Antibody variants against Cas2

The target was the CRISPR-associated endoribonuclease Cas2 from Methanobrevibacter woesei.

Target sequence: MNILIIFEMRFKQDTNILTGILDYYGFKKITETSYSTDLSNIEFKELKRKIKEKNIKKGFIMIIPLCKGCYNKIETIGKEILSENKWYVVL

Starting antibody Fv, with each chain numbered sequentially: VH: QVQLVQSGAEVKKPGASVKVSCKASGYGFEYYLYHWVRQAPGQGLEWMGRIYPSEGLTKYAPRLQDRVTMTRDTSTSTVYMELSSLRSEDTAVYYCARTKGQEEFYWGQGTTVTVSS VL: DVVMTQSPLSLPVTLGQPASISCKSSQSLARRLLPPHLNWFQQRPGQSPRRLIYEASKRDSGVPDRFSGSGSGTDFTLKISRVEAEDVGVYYCMQSRQAPWTFGQGTRLEIK

This is the structural model for those sequences.
């Protein structure tokens, strides 16, 4: 399943904690505050548990599971950051 | 610039264990991923697993998961790889590597482990 | 496991000429709207590996622009526009799409 994570943190420590967890699960950084990947159902459940355990109180974390049909309809407007003709998704 | 400094060469007998260390210089040790990759003499590269020190999260290659353990010591900025029940086929150079997302990939100098009777 | 197959395994090249190395994966590395998880490494004699290319086509920091990567899906290519003496070594592709991460067999580049 495709997962989009959008966050805003008040403290840099909380950002480092979150982005380290996201790197472990293979997330691609889209912007400084948004990350995306595809995960199995087992990995997604584990990810949610790990994030909730951090009990972050100053800021928010949005965890957005995208259905396959919705993911396939994503459009990118703007110049690609990556080389070549590949589309690069930011919502 | 980050440096990954590994422990020295080791000679072991079959059936023993080896523990290789990898010390990271620089800031933020626990917020990077650390990988272990080995290379048998004249052979290619084999990924053994990874550790995320902040959470102690590990993922091992299935071929090795029964024999490999990866740990860390945050106070010394050091990750460890321990391989048990050594065989002659485990003779290799063992590399640690550090990654941050897709953007960074740094390698240690390698540690030679020789398994012979 | 995703099997990575490189060709050729031995690549003698005349100094100053182009070189090309192919890497094929047993499974697609493509992700819709996300970059492919394909890396290229160089290992000079007696040294640790060094990443050259990530996400199939992005050069890593400090990598000369004579190195370029391309491809998608299952088929990927590393090109060196003009081979220099310092380019001698073994080149590996690696997929980081799924654990275990897997490398190609390596391509030995030599100056003939």
């Amino acid at each position: 399943m495709n997962i989009l994570i959008i966050f805003e943190m008040r403290f840099k420590q909380d950002t480092n904690i979150l982005t380290g967890i996201l790197d472990y699960y293979g997330f691609k950084k889209i912007t400084e505050t948004s990350y995306s990947t595809d995960l199995s159902n087992i990995e997604f459940k584990e990810l949610k548990r790990k994030i909730k355990e951090k009990n972050i109180k100053k800021g928010f974390i949005m965890i957005i599971p995208l259905c396959k049909g919705c993911y396939n309809k994503i459009e990118t407007i703007g110049k690609e950051i990556l080389s070549e003709n590949k589309w690069y998704v930011v919502l | 610039q980050v440096q990954l400094v590994q422990s020295g060469a080791e000679v072991k007998k079959p059936g023993a264990s080896v523990k290789v260390s990898c010390k990271a210089s620089g800031y933020g040790f626990e917020y990077y991923l650390y990988h272990w990759v080995r290379q048998a003499p004249g052979q290619g590269l084999e990924w053994m697993g990874r550790i995320y020190p902040s959470e102690g999260l590990t993922k091992y290659a299935p071929r090795l998961q029964d024999r490999v353990t990866m740990t860390r010591d945050t106070s010394t900025s050091t990750v460890y790889m321990e391989l048990s029940s050594l065989r002659s086929e485990d003779t290799a150079v063992y590399y640690c590597a550090r990654t941050k997302g897709q953007e960074e990939f740094y390698w240690g100098q390698g540690t030679t482990v020789t398994v012979s009777s | 496991d995703v099997v990575m197959t490189q060709s050729p395994l031995s690549l003698p090249v005349t100094l100053g000429q182009p070189a090309s190395i192919s890497c094929k994966s047993s499974q697609s590395l493509a992700r819709r709207l996300l970059p492919p998880h394909l890396n290229w490494f160089q290992q000079r004699p007696g040294q640790s590996p060094r990443r050259l290319i990530y996400e199939a086509s992005k050069r890593d920091s400090g990598v000369p622009d004579r190195f370029s990567g391309s491809g998608s899906g299952t088929d990927f290519t590393l090109k060196i526009s003009r081979v220099e003496a310092e380019d001698v070594g073994v080149y590996y592709c690696m997929q980081s799409r799924q654990a275990p991460w897997t490398f190609g067999q390596g391509t030995r580049l030599e100056i003939k």

All structures were predicted, and effects on binding were inferred from their computed interface scores rather than measured.

The first variant, VH Y52L + VL H37S, was far superior to the starting design by the score and became the baseline. In CDR-H2, VH Tyr52 had rested against target Gly20, Ile21 and Tyr24, and leucine covered the same helical patch. Nearby, VH Glu55 gained contact with target Ile21. VL position 37 had no lasting contact as either histidine or serine. Leucine may have fitted this hydrophobic surface more comfortably than a rigid aromatic ring, but neither mutation was tested alone.

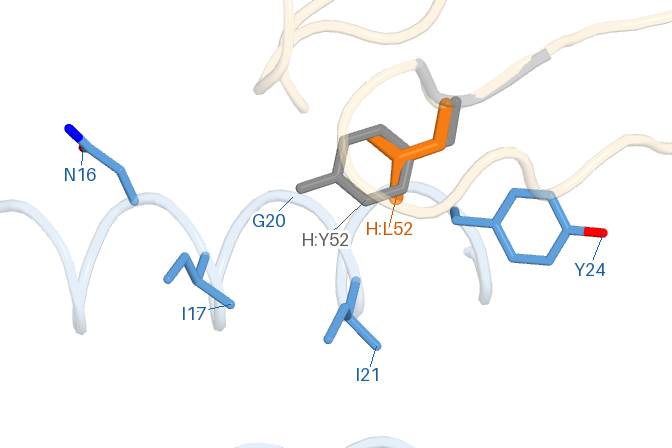
VH Y52L beside target Gly20, Ile21 and Tyr24, with the old side chain in gray, the new one in orange and target residues in blue. These views use one predicted model apiece and draw its polar contacts as dashes; the text follows the consensus of the predictions, so the two can differ.

VH Y31N scored about level with the new baseline and was not kept. Asparagine at this CDR-H1 position lay against target Asn16 and Ile17, as tyrosine had. Elsewhere, hydrogen bonds formed between VH Lys100 and the target Asn16 backbone, and between the VL Ser96 backbone and target Lys28. Salt bridges from VH Lys100 to target Asp23 and from VL Glu55 to target Lys28 disappeared, so gains and losses may have balanced.

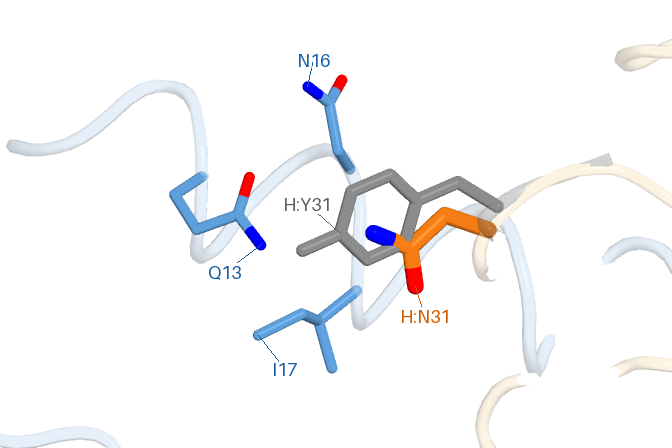
VH Y31N with target Gln13, Asn16 and Ile17.

Combining VH Y31R + VH T58Y gave an inferior score, and the baseline stood. VH Arg31 touched target Asn16 but no longer Ile17, while VH Leu33 lost contact with target Asp23. VH position 58 kept its hydrogen bond to target Tyr24, which used the antibody backbone and so did not require threonine. Reduced packing along the target helix was a plausible cause, though either mutation could have been responsible.

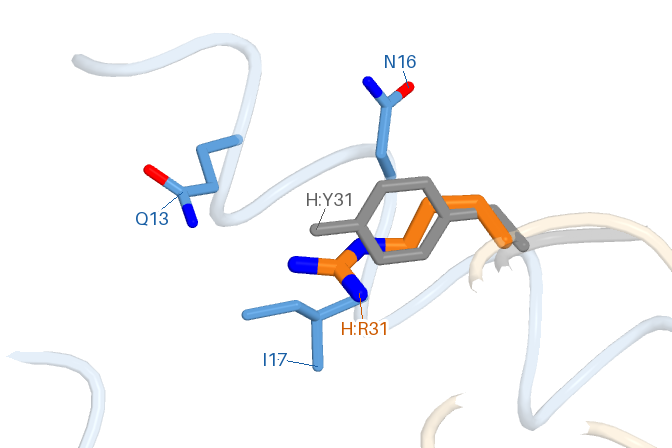
VH Y31R near target Gln13, Asn16 and Ile17.

The charge reversal VL R97D, in CDR-L3, proved superior by the score and was carried forward. Arginine had formed a salt bridge with target Asp38, whereas aspartate only grazed target Lys28. Around it, VH Gln102 gained a hydrogen bond to the target Lys29 backbone, and VL Leu33 met target Ile30. As with VH Y31N, VH Lys100 traded its salt bridge to target Asp23 for a hydrogen bond to the target Asn16 backbone, and VL Glu55 lost its bridge to target Lys28. The benefit therefore seemed indirect, perhaps reflecting how neighboring loops settled once the long arginine was gone.

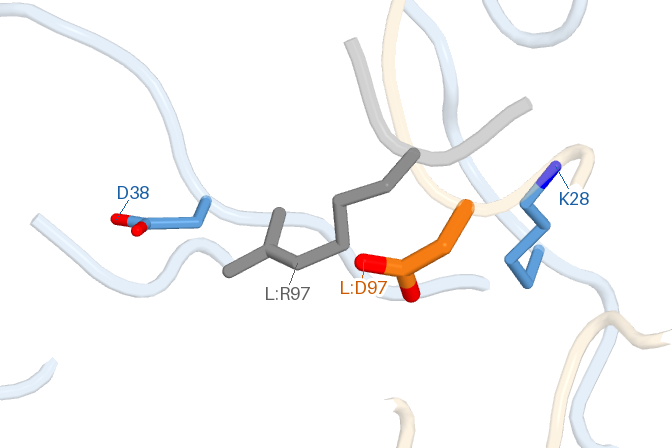
VL R97D with target Lys28 and Asp38.

With VH K59L, the score was essentially unchanged, as was the baseline. Both side chains only brushed target Tyr24. This CDR-H2 position apparently lay too far toward the rim for a switch from charged to hydrophobic to matter.

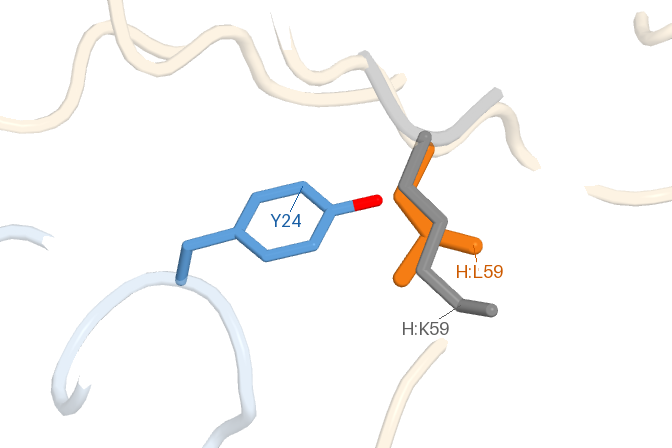
VH K59L beside target Tyr24.

VH L57K was inferior by the score and was dropped. Lysine preserved leucine's contacts with target Tyr24 and Lys50 and added a salt bridge to target Glu46, but VH Glu55 lost its packing against target Ile21. An exposed salt bridge often contributes little because both partners must shed water. Here it may not have repaid the cost of placing a positive charge beside target Lys50.

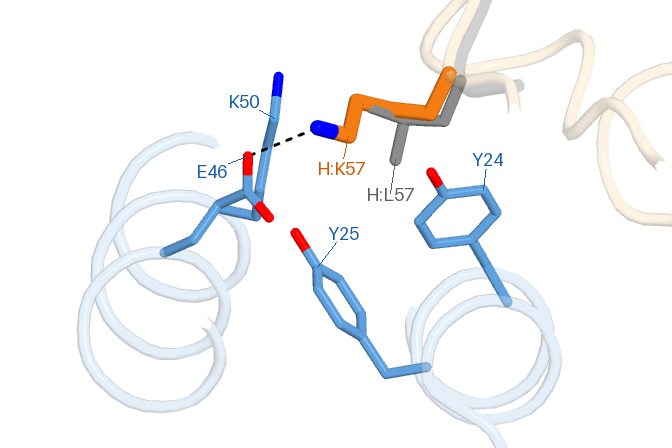
VH L57K among target Tyr24, Glu46 and Lys50.

The pair VH Q102D + VL P35E roughly matched the baseline and was set aside. In CDR-H3, VH Gln102 had leaned on target Lys28 and hydrogen-bonded to the target Lys29 backbone. Aspartate replaced these contacts with a salt bridge to that same Lys28, while VH Lys100 lost its bond to the target Asn16 backbone. VL position 35 made no persistent contact before or after. One set of interactions seemed to substitute for another.

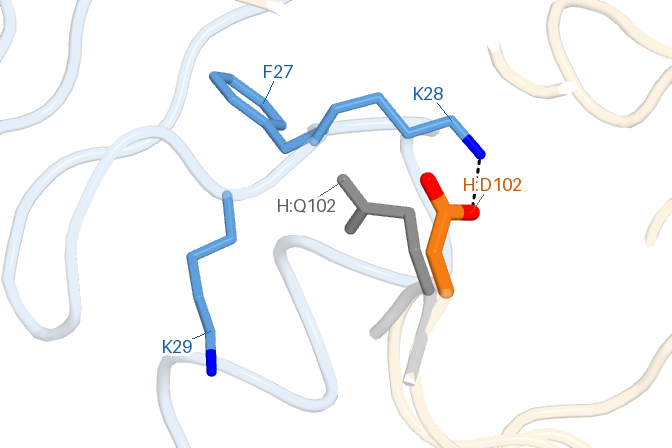
VH Q102D with target Phe27, Lys28 and Lys29.

By the score, VH L33P + VL R31K was far inferior, so neither mutation was retained. In CDR-H1, VH Leu33 had contacted target Asp23 and Tyr24, but proline reached only Asp23. VH Lys100 lost its hydrogen bonds to target Asn16 and Thr19, as did VH Gln102 to target Lys29. VL Lys31 formed a salt bridge with target Asp38, which arginine had only skimmed, and VH Arg50 gained packing against target Tyr24, yet these did not compensate. Proline restricts the backbone and may have disturbed the adjacent CDR-H3, although its effect was not isolated.

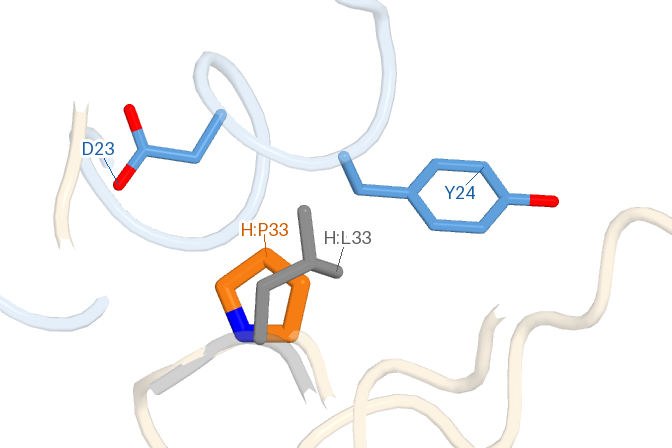
VH L33P beside target Asp23 and Tyr24.

VL P35Y + VL E55V made no appreciable difference to the score and was not adopted. VL Tyr35 came just within reach of target Glu80, where proline had made no regular contact. VL position 55, in CDR-L2, stayed unengaged as either glutamate or valine, consistent with a peripheral role.

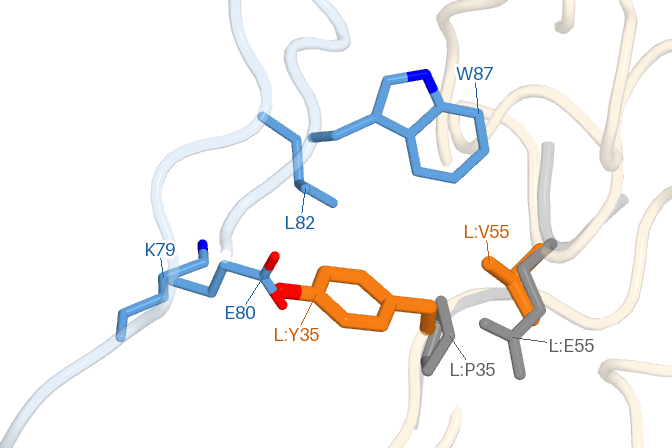
VL P35Y + VL E55V with target Lys79, Glu80, Leu82 and Trp87.

The variant VH L52S + VL R32K received a far inferior score and was discarded. VH Ser52 still touched target Tyr24 but gave up Gly20 and Ile21. VH Tyr31 also lost target Gln13 and Ile17, and VH Gln102 lost its bond to target Lys29. In CDR-L1, VL Lys32 kept arginine's hydrogen bonds to the target Asn72 and Ile74 backbones and still lay against target Tyr71, though without hydrogen bonding to it. The likeliest explanation was that serine was too small and polar for the helical patch, but the lysine may have contributed.

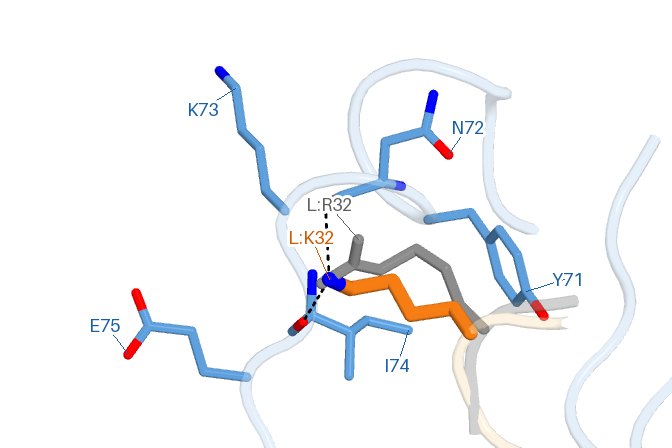
VL R32K near target Tyr71, Asn72 and Ile74.

VL L34T + VL E55L came out superior by the score and became the baseline. VL Thr34 sat against target Lys28 and Ile30, just as leucine had, and VL position 55 again made no stable contact. The gains lay nearby: VL Arg31 packed against target Lys28, the VL Asp97 backbone hydrogen-bonded to that lysine, and VL Leu33 reached target Tyr71. A smaller residue at VL position 34 may have let the loops approach the target strand more closely, although the two mutations were not separated.

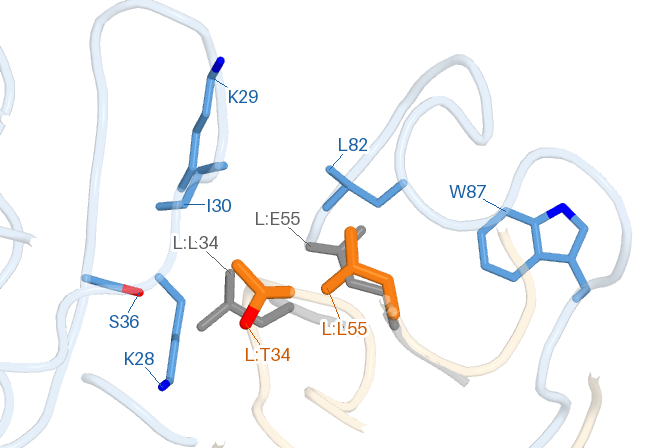
VL L34T + VL E55L with target Lys28, Ile30, Leu82 and Trp87.

Against this baseline, VL R32H was comparable by the score and was not kept. Histidine maintained the packing against target Tyr71, Asn72 and Ile74 and the hydrogen bonds to the Asn72 and Ile74 backbones. Hydrogen bonding to target Tyr71 was lost, and the positive charge of VL Arg31 came close to target Lys28, without evident cost. Arginine thus appeared replaceable at VL position 32.

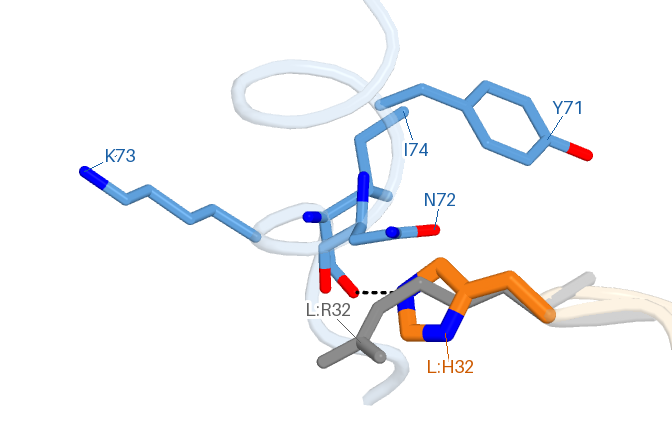
VL R32H beside target Tyr71, Asn72 and Ile74.

The charge-preserving pair VH E55D + VH K100R left the score about the same and the baseline in place. VH Asp55 reproduced glutamate's salt bridges to target Lys50 and Lys54, along with its proximity to the negatively charged target Glu53. VH Arg100 hydrogen-bonded to target Asn16, replacing lysine's bonds to that residue's backbone and to target Thr19. Together, these changes in side-chain length seemed tolerated.

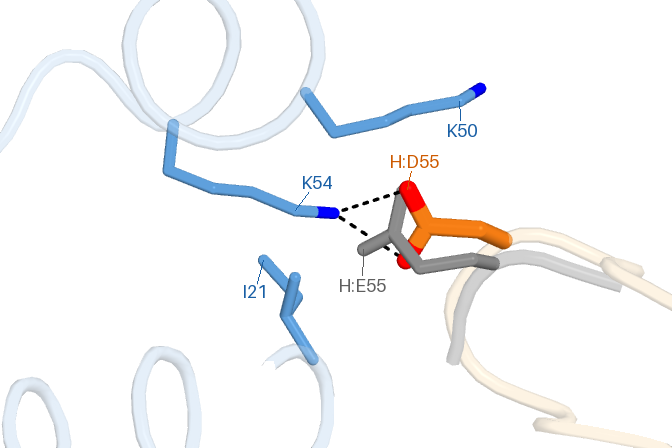
VH E55D with target Ile21, Lys50 and Lys54.

VL A56S + VL R59G scored on a par with the baseline and was not carried forward. Neither CDR-L2 position engaged the target consistently before or after mutation, which fitted the neutral result.

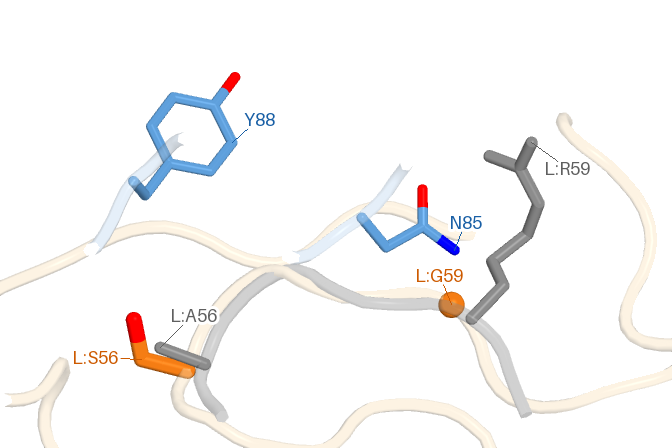
VL A56S + VL R59G with target Asn85 and Tyr88.

VL T34W was inferior by the score and was rejected. Tryptophan kept contact with target Lys28 but exchanged target Ile30 for Ser36 and Thr37. VL Arg31 lost both its packing against target Lys28 and its salt bridge to target Asp38, and the VL Asp97 backbone lost its bond to target Lys28. The bulky ring probably crowded out its neighbors, in keeping with the earlier gain when threonine replaced leucine.

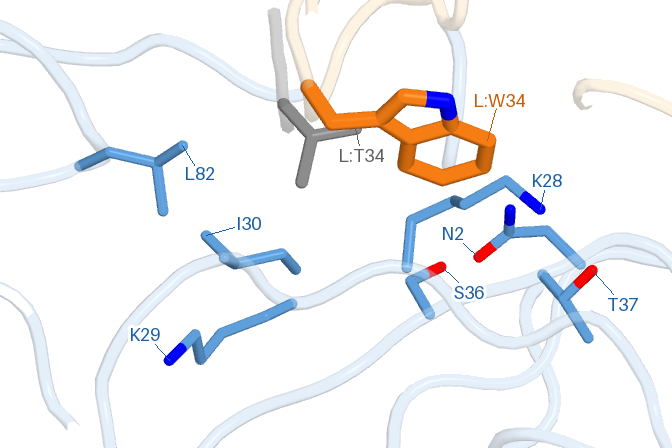
VL T34W among target Lys28, Ile30, Ser36 and Thr37.

The best design overall carried VH Y52L + VL L34T + VL H37S + VL E55L + VL R97D. It was far superior to the start by the score, and its interface was predicted with confidence.

Final sequence: VH: QVQLVQSGAEVKKPGASVKVSCKASGYGFEYYLYHWVRQAPGQGLEWMGRILPSEGLTKYAPRLQDRVTMTRDTSTSTVYMELSSLRSEDTAVYYCARTKGQEEFYWGQGTTVTVSS VL: DVVMTQSPLSLPVTLGQPASISCKSSQSLARRLTPPSLNWFQQRPGQSPRRLIYLASKRDSGVPDRFSGSGSGTDFTLKISRVEAEDVGVYYCMQSDQAPWTFGQGTRLEIK

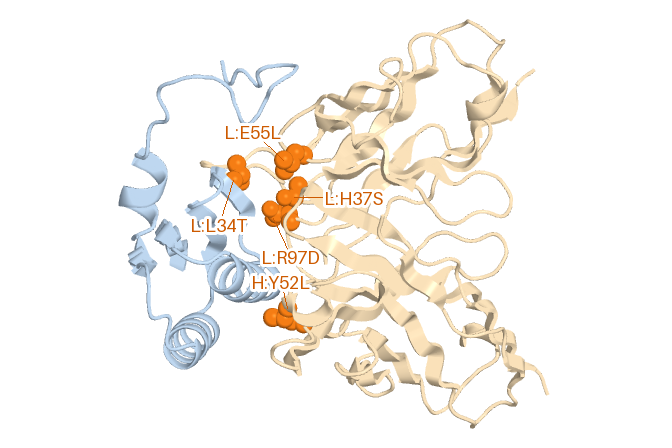
The final complex, with the target in pale blue, the antibody in pale orange and side chains that differ from the start as orange spheres.

On the target helix bearing Gly20, Ile21, Asp23 and Tyr24, the predictions favored medium-sized hydrophobic side chains, supplied by VH Leu33, Leu52 and Leu57. Around this patch, the preferred design placed an acidic residue at VH position 55 opposite target Lys50 and Lys54, and a long basic hydrogen-bond donor at VH position 100 near target Asn16. At VH position 31, either tyrosine or asparagine maintained contact with target Ile17.

Along the target strand from Lys28 to Ile30, the predictions favored a design with compact threonine at VL position 34 and aspartate rather than arginine at VL position 97, supported by VH Gln102, VL Arg31 and hydrophobic VL Leu33. Arginine or histidine at VL position 32 served against target Tyr71, Asn72 and Ile74. The clearest choices to avoid were lysine at VH position 57 and tryptophan at VL position 34, while paired mutations cast suspicion on proline at VH position 33 and serine at VH position 52. Overall, predicted binding appeared to depend more on close packing and backbone hydrogen bonds than on added salt bridges.